An isoleucine sits on an exposed strand of uL14, a large ribosomal subunit protein from Neorickettsia sennetsu, offering both a greasy side chain and a backbone open to hydrogen bonding. That surface is our target, and the binder is a nanobody. Every structure and binding effect described here is predicted by computer rather than measured.

Target sequence: MIKKETVLDVADNSGARKVLCIGISGSKKTASIGDVITVSVKKCIPVGKVSAGSIHRAVVVRVKKRSSSSIVVFGDNAVVLLNKQNEMIGTRVFGPTDSLLRRNKGFAKISSLSQEVFQ

Starting nanobody: EVQLVESGGGLVQPGRSLTLSCAASGFDVSEDWMGWYRQAPGKQRELVAAIDDEEAFYIDSVRGRFTISRDNAKNSIYLQMNSLRPEDTALYYCARNYDSSSSGIYRIYWGQGTQVTVSS

The predicted pose of the binder on its target:
């Protein structure tokens, strides 16, 4: 579950490495794959496209799954960063993405840039 | 030229209120994400509150106590700080989060800061 104060990985080449969820669209308390959240950059590379402390919209592309009846833990929590035109800041998406992103017109490009898509 | 001038800091007792102001010039405050950040001695600068056209966001430690607002006519943003605690003692910065996707520039412009000290 993604909620305010969750630290997430960045699955694009924007230069951000870690972001903090500061808000979730629609007054929701939690976010899932395909949701847009507002983040603040916590860690980034020095010469990337973004700066530490910068604020962006982001799309959740992976959610770490946990089951109380399962010994298997999958994935990470990951986002890709958007500019204020809701376009990706980066040009590549790292790691697997969920096929549900392809169905959303605004996010189909994210899925197409991924090397793996979970169905 | 982009300028951000903070004011309204001071020394206050715990439980009291302050209003910080940030007068902006060289851009419209409605164009970009605007934020208040703070830096306590020996700590990293942290986001406190942010505002765009229709939404405001807060870190949990200040939610319900602080309110960010914007006045486009005065080209200013404000931080109303209620129920102040000693932990809120910090240098408070106004910041512009510039996003020019056409040029690929994403940059933060910082003010000089205004000191808030909360002690008995």
């Amino acid at each position: 579950m993604i909620k305010k104060e969750t630290v997430l990985d960045v699955a694009d080449n924007s230069g951000a490495r870690k972001v903090l969820c500061i808000g979730i669209s629609g007054s929701k308390k939690t976010a899932s794959i395909g949701d847009v959240i507002t983040v603040s950059v916590k860690k980034c590379i020095p010469v990337g496209k973004v700066s530490a402390g910068s604020i962006h919209r982001a799309v959740v592309v992976r959610v770490k799954k946990r089951s109380s009846s399962s010994i298997v833990v999958f994935g990470d929590n990951a986002v890709v960063l958007l500019n204020k035109q809701n376009e990706m800041i980066g040009t590549r998406v790292f790691g697997p993405t969920d096929s549900l992103l392809r169905r959303n017109k605004g996010f189909a490009k994210i899925s197409s840039l991924s090397q793996e898509v979970f169905q | 030229e982009v300028q951000l001038v903070e004011s309204g800091g001071g020394l206050v007792q715990p439980g009291r209120s302050l209003t910080l102001s940030c007068a902006a010039s060289g851009f419209d405050v409605s164009e970009d994400w605007m934020g208040w950040y703070r830096q306590a001695p020996g700590k990293q600068r942290e986001l406190v509150a942010a505002i765009d056209d229709e939404e405001a966001f807060y870190i949990d430690s200040v939610r319900g106590r602080f309110t960010i607002s914007r006045d486009n006519a005065k080209n200013s943003i404000y931080l109303q700080m209620n129920s102040l605690r000693p932990e809120d003692t910090a240098l408070y910065y106004c910041a512009r989060n510039y996003d020019s996707s056409s040029s690929g520039i994403y940059r933060i412009y910082w003010g000089q800061g205004t000191q808030v000290t909360v002690s008995s």

Numbering runs sequentially along each chain, with no antibody scheme. The isoleucine is target I55, contacted by binder W33, L47 and N97. Nearby, binder F57 lies against target I22, G23 and T38, while acidic residues in CDR1 and CDR2 pair with target K84 and R57. Each round edits the reference, the best design so far, beginning with this one.

Round 1 changes N to E at position 97 and S to L at position 101, and the variant ranks lower. In the reference, these CDR3 residues hydrogen-bond to the target's I55 backbone and Q85, respectively. Losing those bonds may matter, but the variant cannot be placed reliably enough to tell.

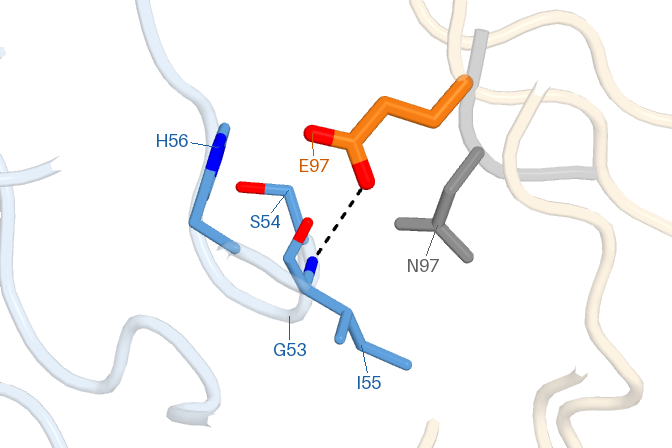
N to E at position 97 beside target G53 to H56, with the old side chain gray, the new one orange and target residues blue. Each close-up shows one of several predicted models, with close polar atoms joined by dashes; the text counts only contacts that most of the models share.

Round 2 tries Y to W at position 58, N to D at position 97 and D to S at position 99. The predicted effect is negative, and the pose is uncertain. Aspartate keeps asparagine's shape but lacks its hydrogen-donating amide, which the target I55 backbone may need. Binder D99's contacts with target N83 and K84 are also at stake.

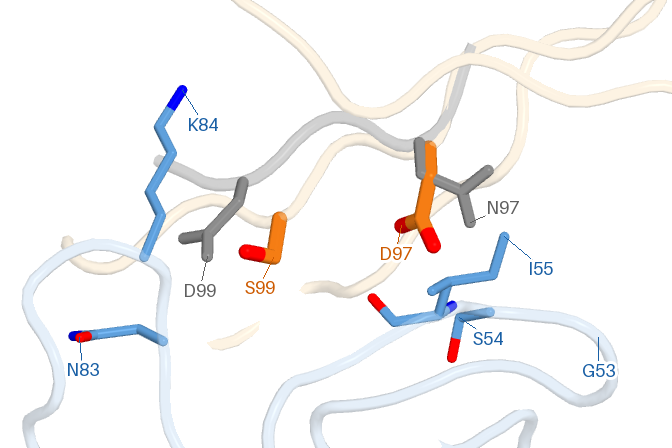
N to D at position 97 and D to S at position 99, overlaid on the reference pose near target I55, N83 and K84.

Round 3 combines N to E at position 97, S to G at position 101 and I to P at position 108. It underperforms in silico, with no dependable pose. Binder I108 had rested on target G53 and S54, and proline and glycine could reshape CDR3 just as it loses the N97 amide.

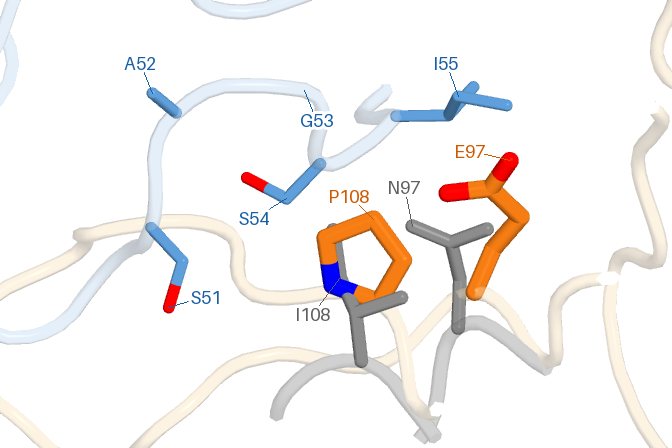
N to E at position 97 and I to P at position 108, overlaid on the reference pose along target S51 to I55.

Round 4 brings E to Q at position 31, W to L at position 33 and D to Q at position 52. It ranks about level, so the reference stays. Leucine still reaches target I55, though not T38, and the salt bridges to target R57 and K84 disappear, suggesting that they contribute little.

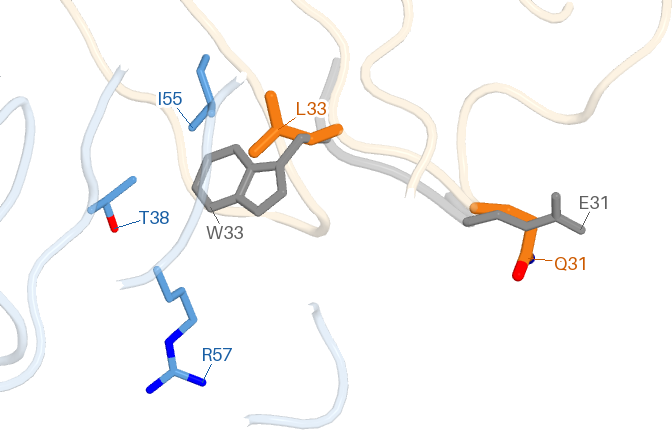
W to L at position 33 and E to Q at position 31, with target T38, I55 and R57.

Round 5 changes D to G at position 53, A to L at position 56 and R to D at position 107. The variant ranks higher and becomes the reference. The contacts do not explain why: none of the old residues steadily touched the target, and of the new ones only L56 grazes it, at K4. The salt bridges to target R57 vanish again.

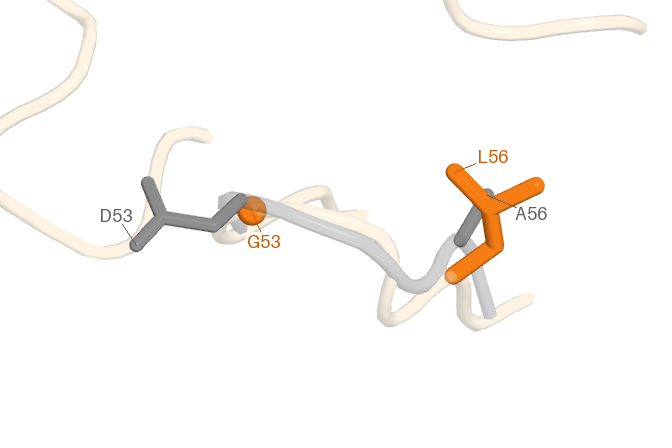
A to L at position 56 and D to G at position 53, with the old binder overlaid on the new pose and no target residue close enough to draw.

Round 6 makes E to D at position 31, D to Q at position 99 and Y to L at position 106, and the predicted effect is strongly negative. Binder Y106 had lain against target H56, N83 and I89, with binder D99 against N83 and K84. The new pose is unreliable, but disturbing both may loosen CDR3's hold.

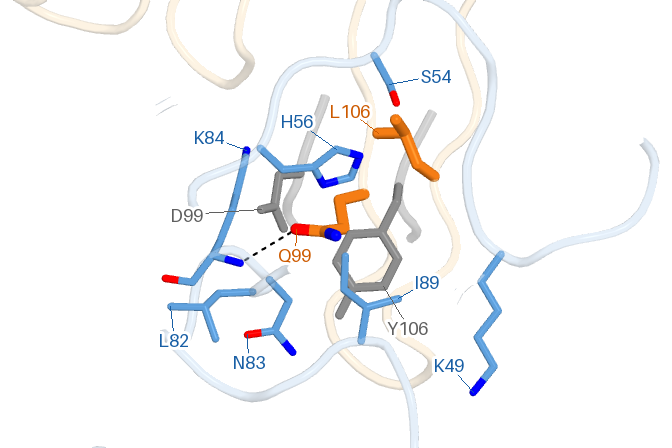
Y to L at position 106 and D to Q at position 99, near target H56, N83, K84 and I89.

Round 7 tests Y to F at position 58, I to V at position 59 and S to A at position 101. The predicted effect is neutral, and the edits are dropped. All three original residues only brushed the target, so conservative swaps plausibly change little, even though alanine now sits against target N83.

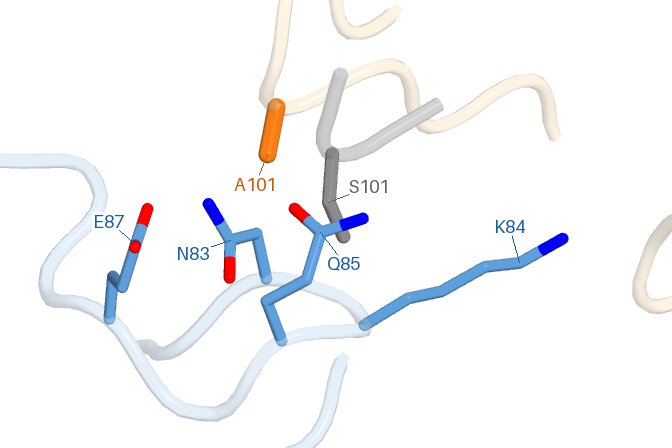
S to A at position 101, beside target N83, K84 and Q85.

With F to R at position 57, I to A at position 59 and N to W at position 97, round 8 ranks far lower. No trustworthy pose emerges. Arginine puts a charge where a ring met the nonpolar target I22, and tryptophan may be too bulky for asparagine's place against target S54 and I55.

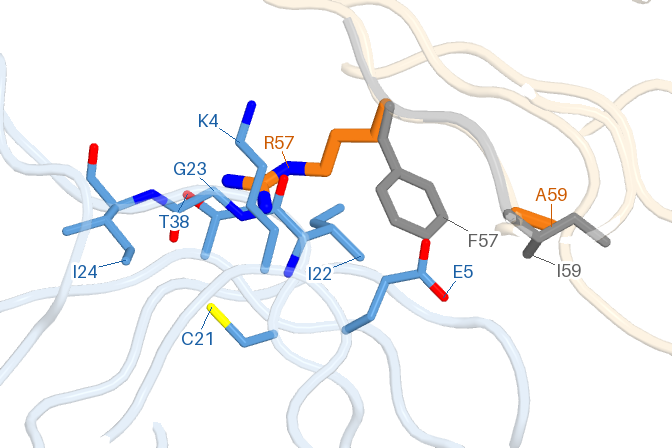
F to R at position 57 and I to A at position 59, overlaid on the reference pose near target K4, E5 and I22.

Round 9 pairs F to Y at position 57 with S to L at position 101 and is inferior by the score. Binder F57 had touched target E5 and I22, where an added hydroxyl might fit poorly. The variant's placement is unclear, however, and the leucine could equally be responsible.

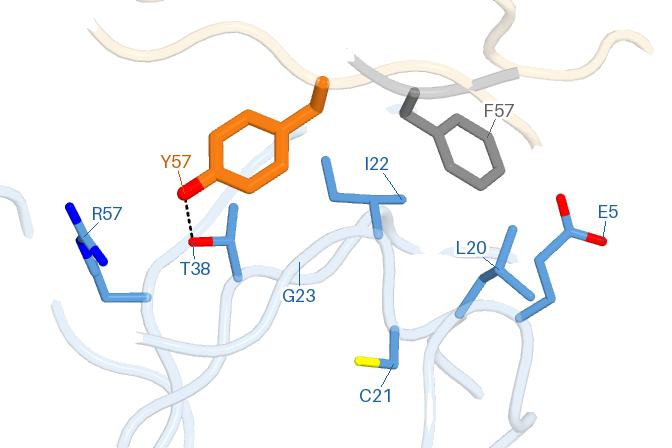
F to Y at position 57, among target E5, I22, G23 and T38.

Round 10 introduces W to Y at position 33, G to D at position 53 and S to T at position 103. It roughly ties with the reference, which stays. Tyrosine keeps target I55 while trading I22 and T38 for K84, so position 33 appears tolerant. The other two positions make no steady contact before or after.

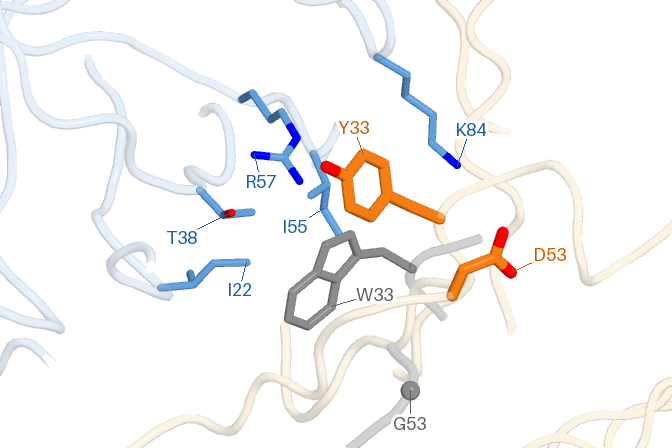
W to Y at position 33 and G to D at position 53, with target I22, T38, I55 and K84.

In round 11, F to Y at position 57 and D to M at position 99 underperform badly in silico, leaving no credible pose. Methionine's side chain cannot reproduce aspartate's hydrogen bond to the target K84 backbone, which may compound any cost of a hydroxyl near target I22.

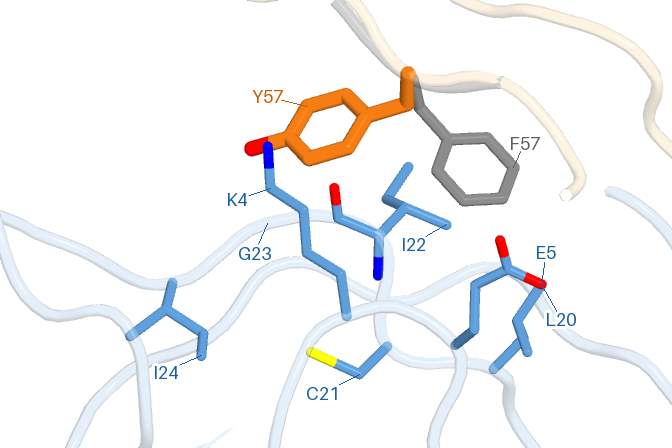
F to Y at position 57, overlaid on the reference pose near target E5, I22 and G23.

Round 12 changes W to I at position 33 and S to D at position 100. The predicted effect is positive, and both edits carry forward. Isoleucine touches just target I55, while binder L47 regains I55, binder F57 regains target G23, and binder D52 pairs with target R57 again. A smaller side chain may let its neighbors settle closer, although binder D100 could contribute without any steady contact.

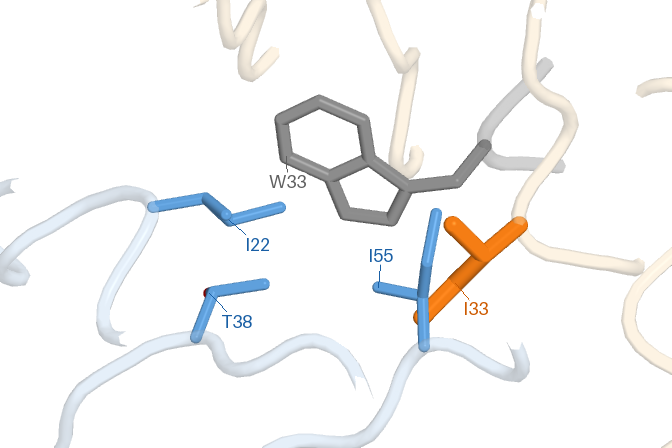
W to I at position 33, with target I22, T38 and I55.

Round 13 applies D to E at position 52, F to Q at position 57 and S to K at position 101, and is far inferior by the score. Glutamine retains target I22 and T38 but loses G23. The salt bridge to target R57 and the hydrogen bond to Q85 go, as does binder D99's hold on target N83 and K84. The new lysine may be unwelcome near the positive K84.

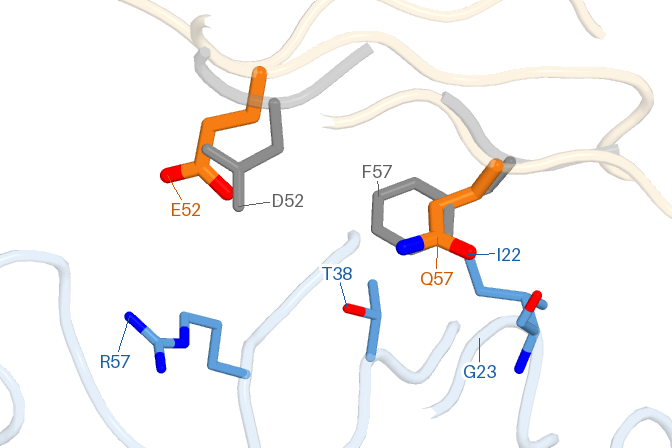
F to Q at position 57 and D to E at position 52, with target I22, G23, T38 and R57.

Round 14 takes N to Y at position 97 and Y to Q at position 106. It ranks much lower, and its pose is unresolved. The likely costs are the amide that bonded to the target I55 backbone and the ring that covered target K49, N83 and I89.

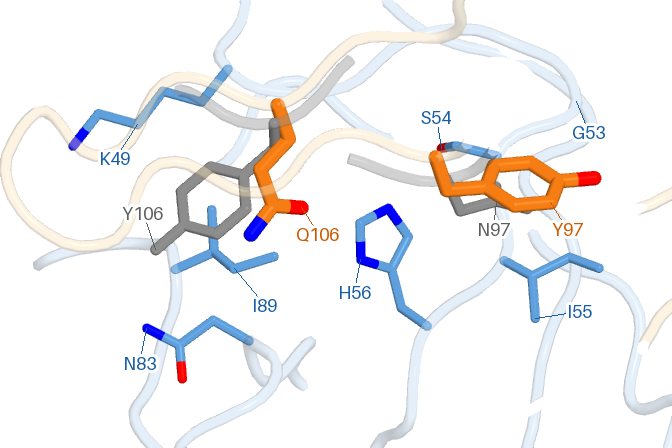
Y to Q at position 106 and N to Y at position 97, near target K49, I55, H56 and I89.

Round 15 combines D to E at position 99, S to T at position 103 and I to V at position 108. It outperforms the reference in silico and replaces it. Valine rests on target G53 and S54, which isoleucine had only skimmed, while glutamate lets go of target N83 and K84 and threonine makes no steady contact. Binder Y106 gains a backbone hydrogen bond with target K49 and contact with V50. CDR3 may fit this stretch better, though no single edit can take the credit.

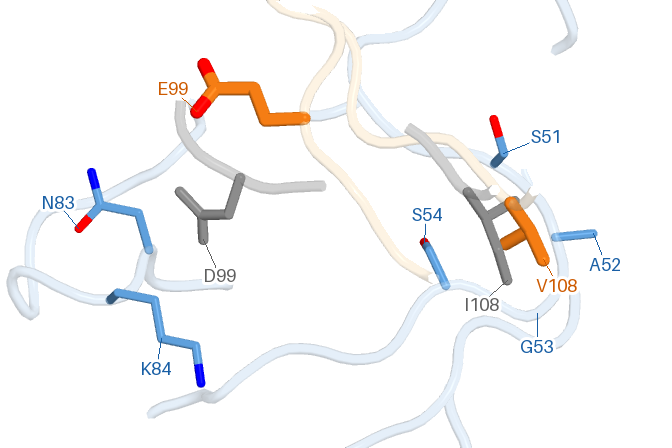
I to V at position 108 and D to E at position 99, with target G53, S54, N83 and K84.

Round 16 tries Y to E at position 98, S to D at position 102 and Y to H at position 106, and ranks lower. Histidine preserves the backbone bonds to target K49 and S51 but loses V50. The smaller, more polar ring may cover this patch less well, or the two added charges may hurt despite making no steady contact.

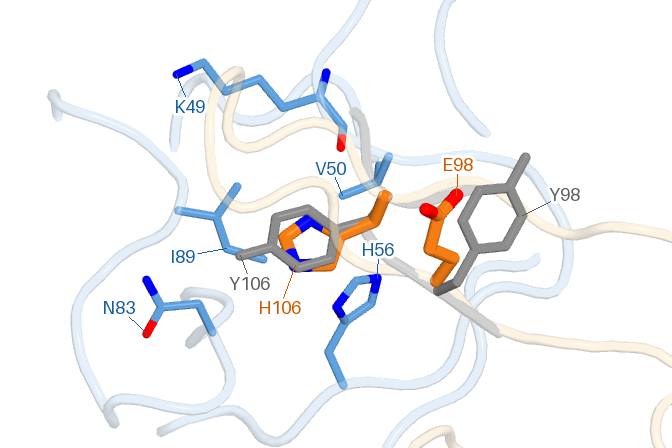
Y to H at position 106 and Y to E at position 98, with target K49, V50, H56 and I89.

The best design overall comes from round 15 and carries the edits of rounds 5, 12 and 15. It ranks far higher than the start, with moderate confidence in its predicted interface.

Final nanobody: EVQLVESGGGLVQPGRSLTLSCAASGFDVSEDIMGWYRQAPGKQRELVAAIDGEELFYIDSVRGRFTISRDNAKNSIYLQMNSLRPEDTALYYCARNYEDSSTGIYDVYWGQGTQVTVSS

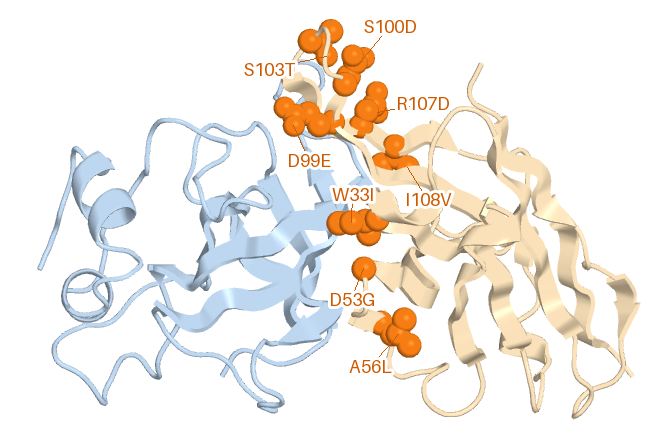
The final complex, with the target pale blue, the binder pale orange and side chains that differ from the start as orange spheres.

The predictions favor a binder that covers target I22 and I55 with nonpolar side chains: L47, F57 and a hydrophobic residue at position 33, where isoleucine is large enough. They also favor hydrogen bonds to exposed target backbone, from binder Y37 to G53, from binder N97 to I55, and from the main chain of binder Y106 to K49 and S51. That tyrosine's ring covers target V50, H56 and I89, while a compact binder V108 fits against target G53 and S54. Salt bridges to target R57 and K84 appear dispensable.

The edits to avoid are replacements of the binder's small amide at 97, phenyl ring at 57 or tyrosine at 106. Every variant that alters one of them ranks lower, although each carries other edits too, so their individual importance remains an inference.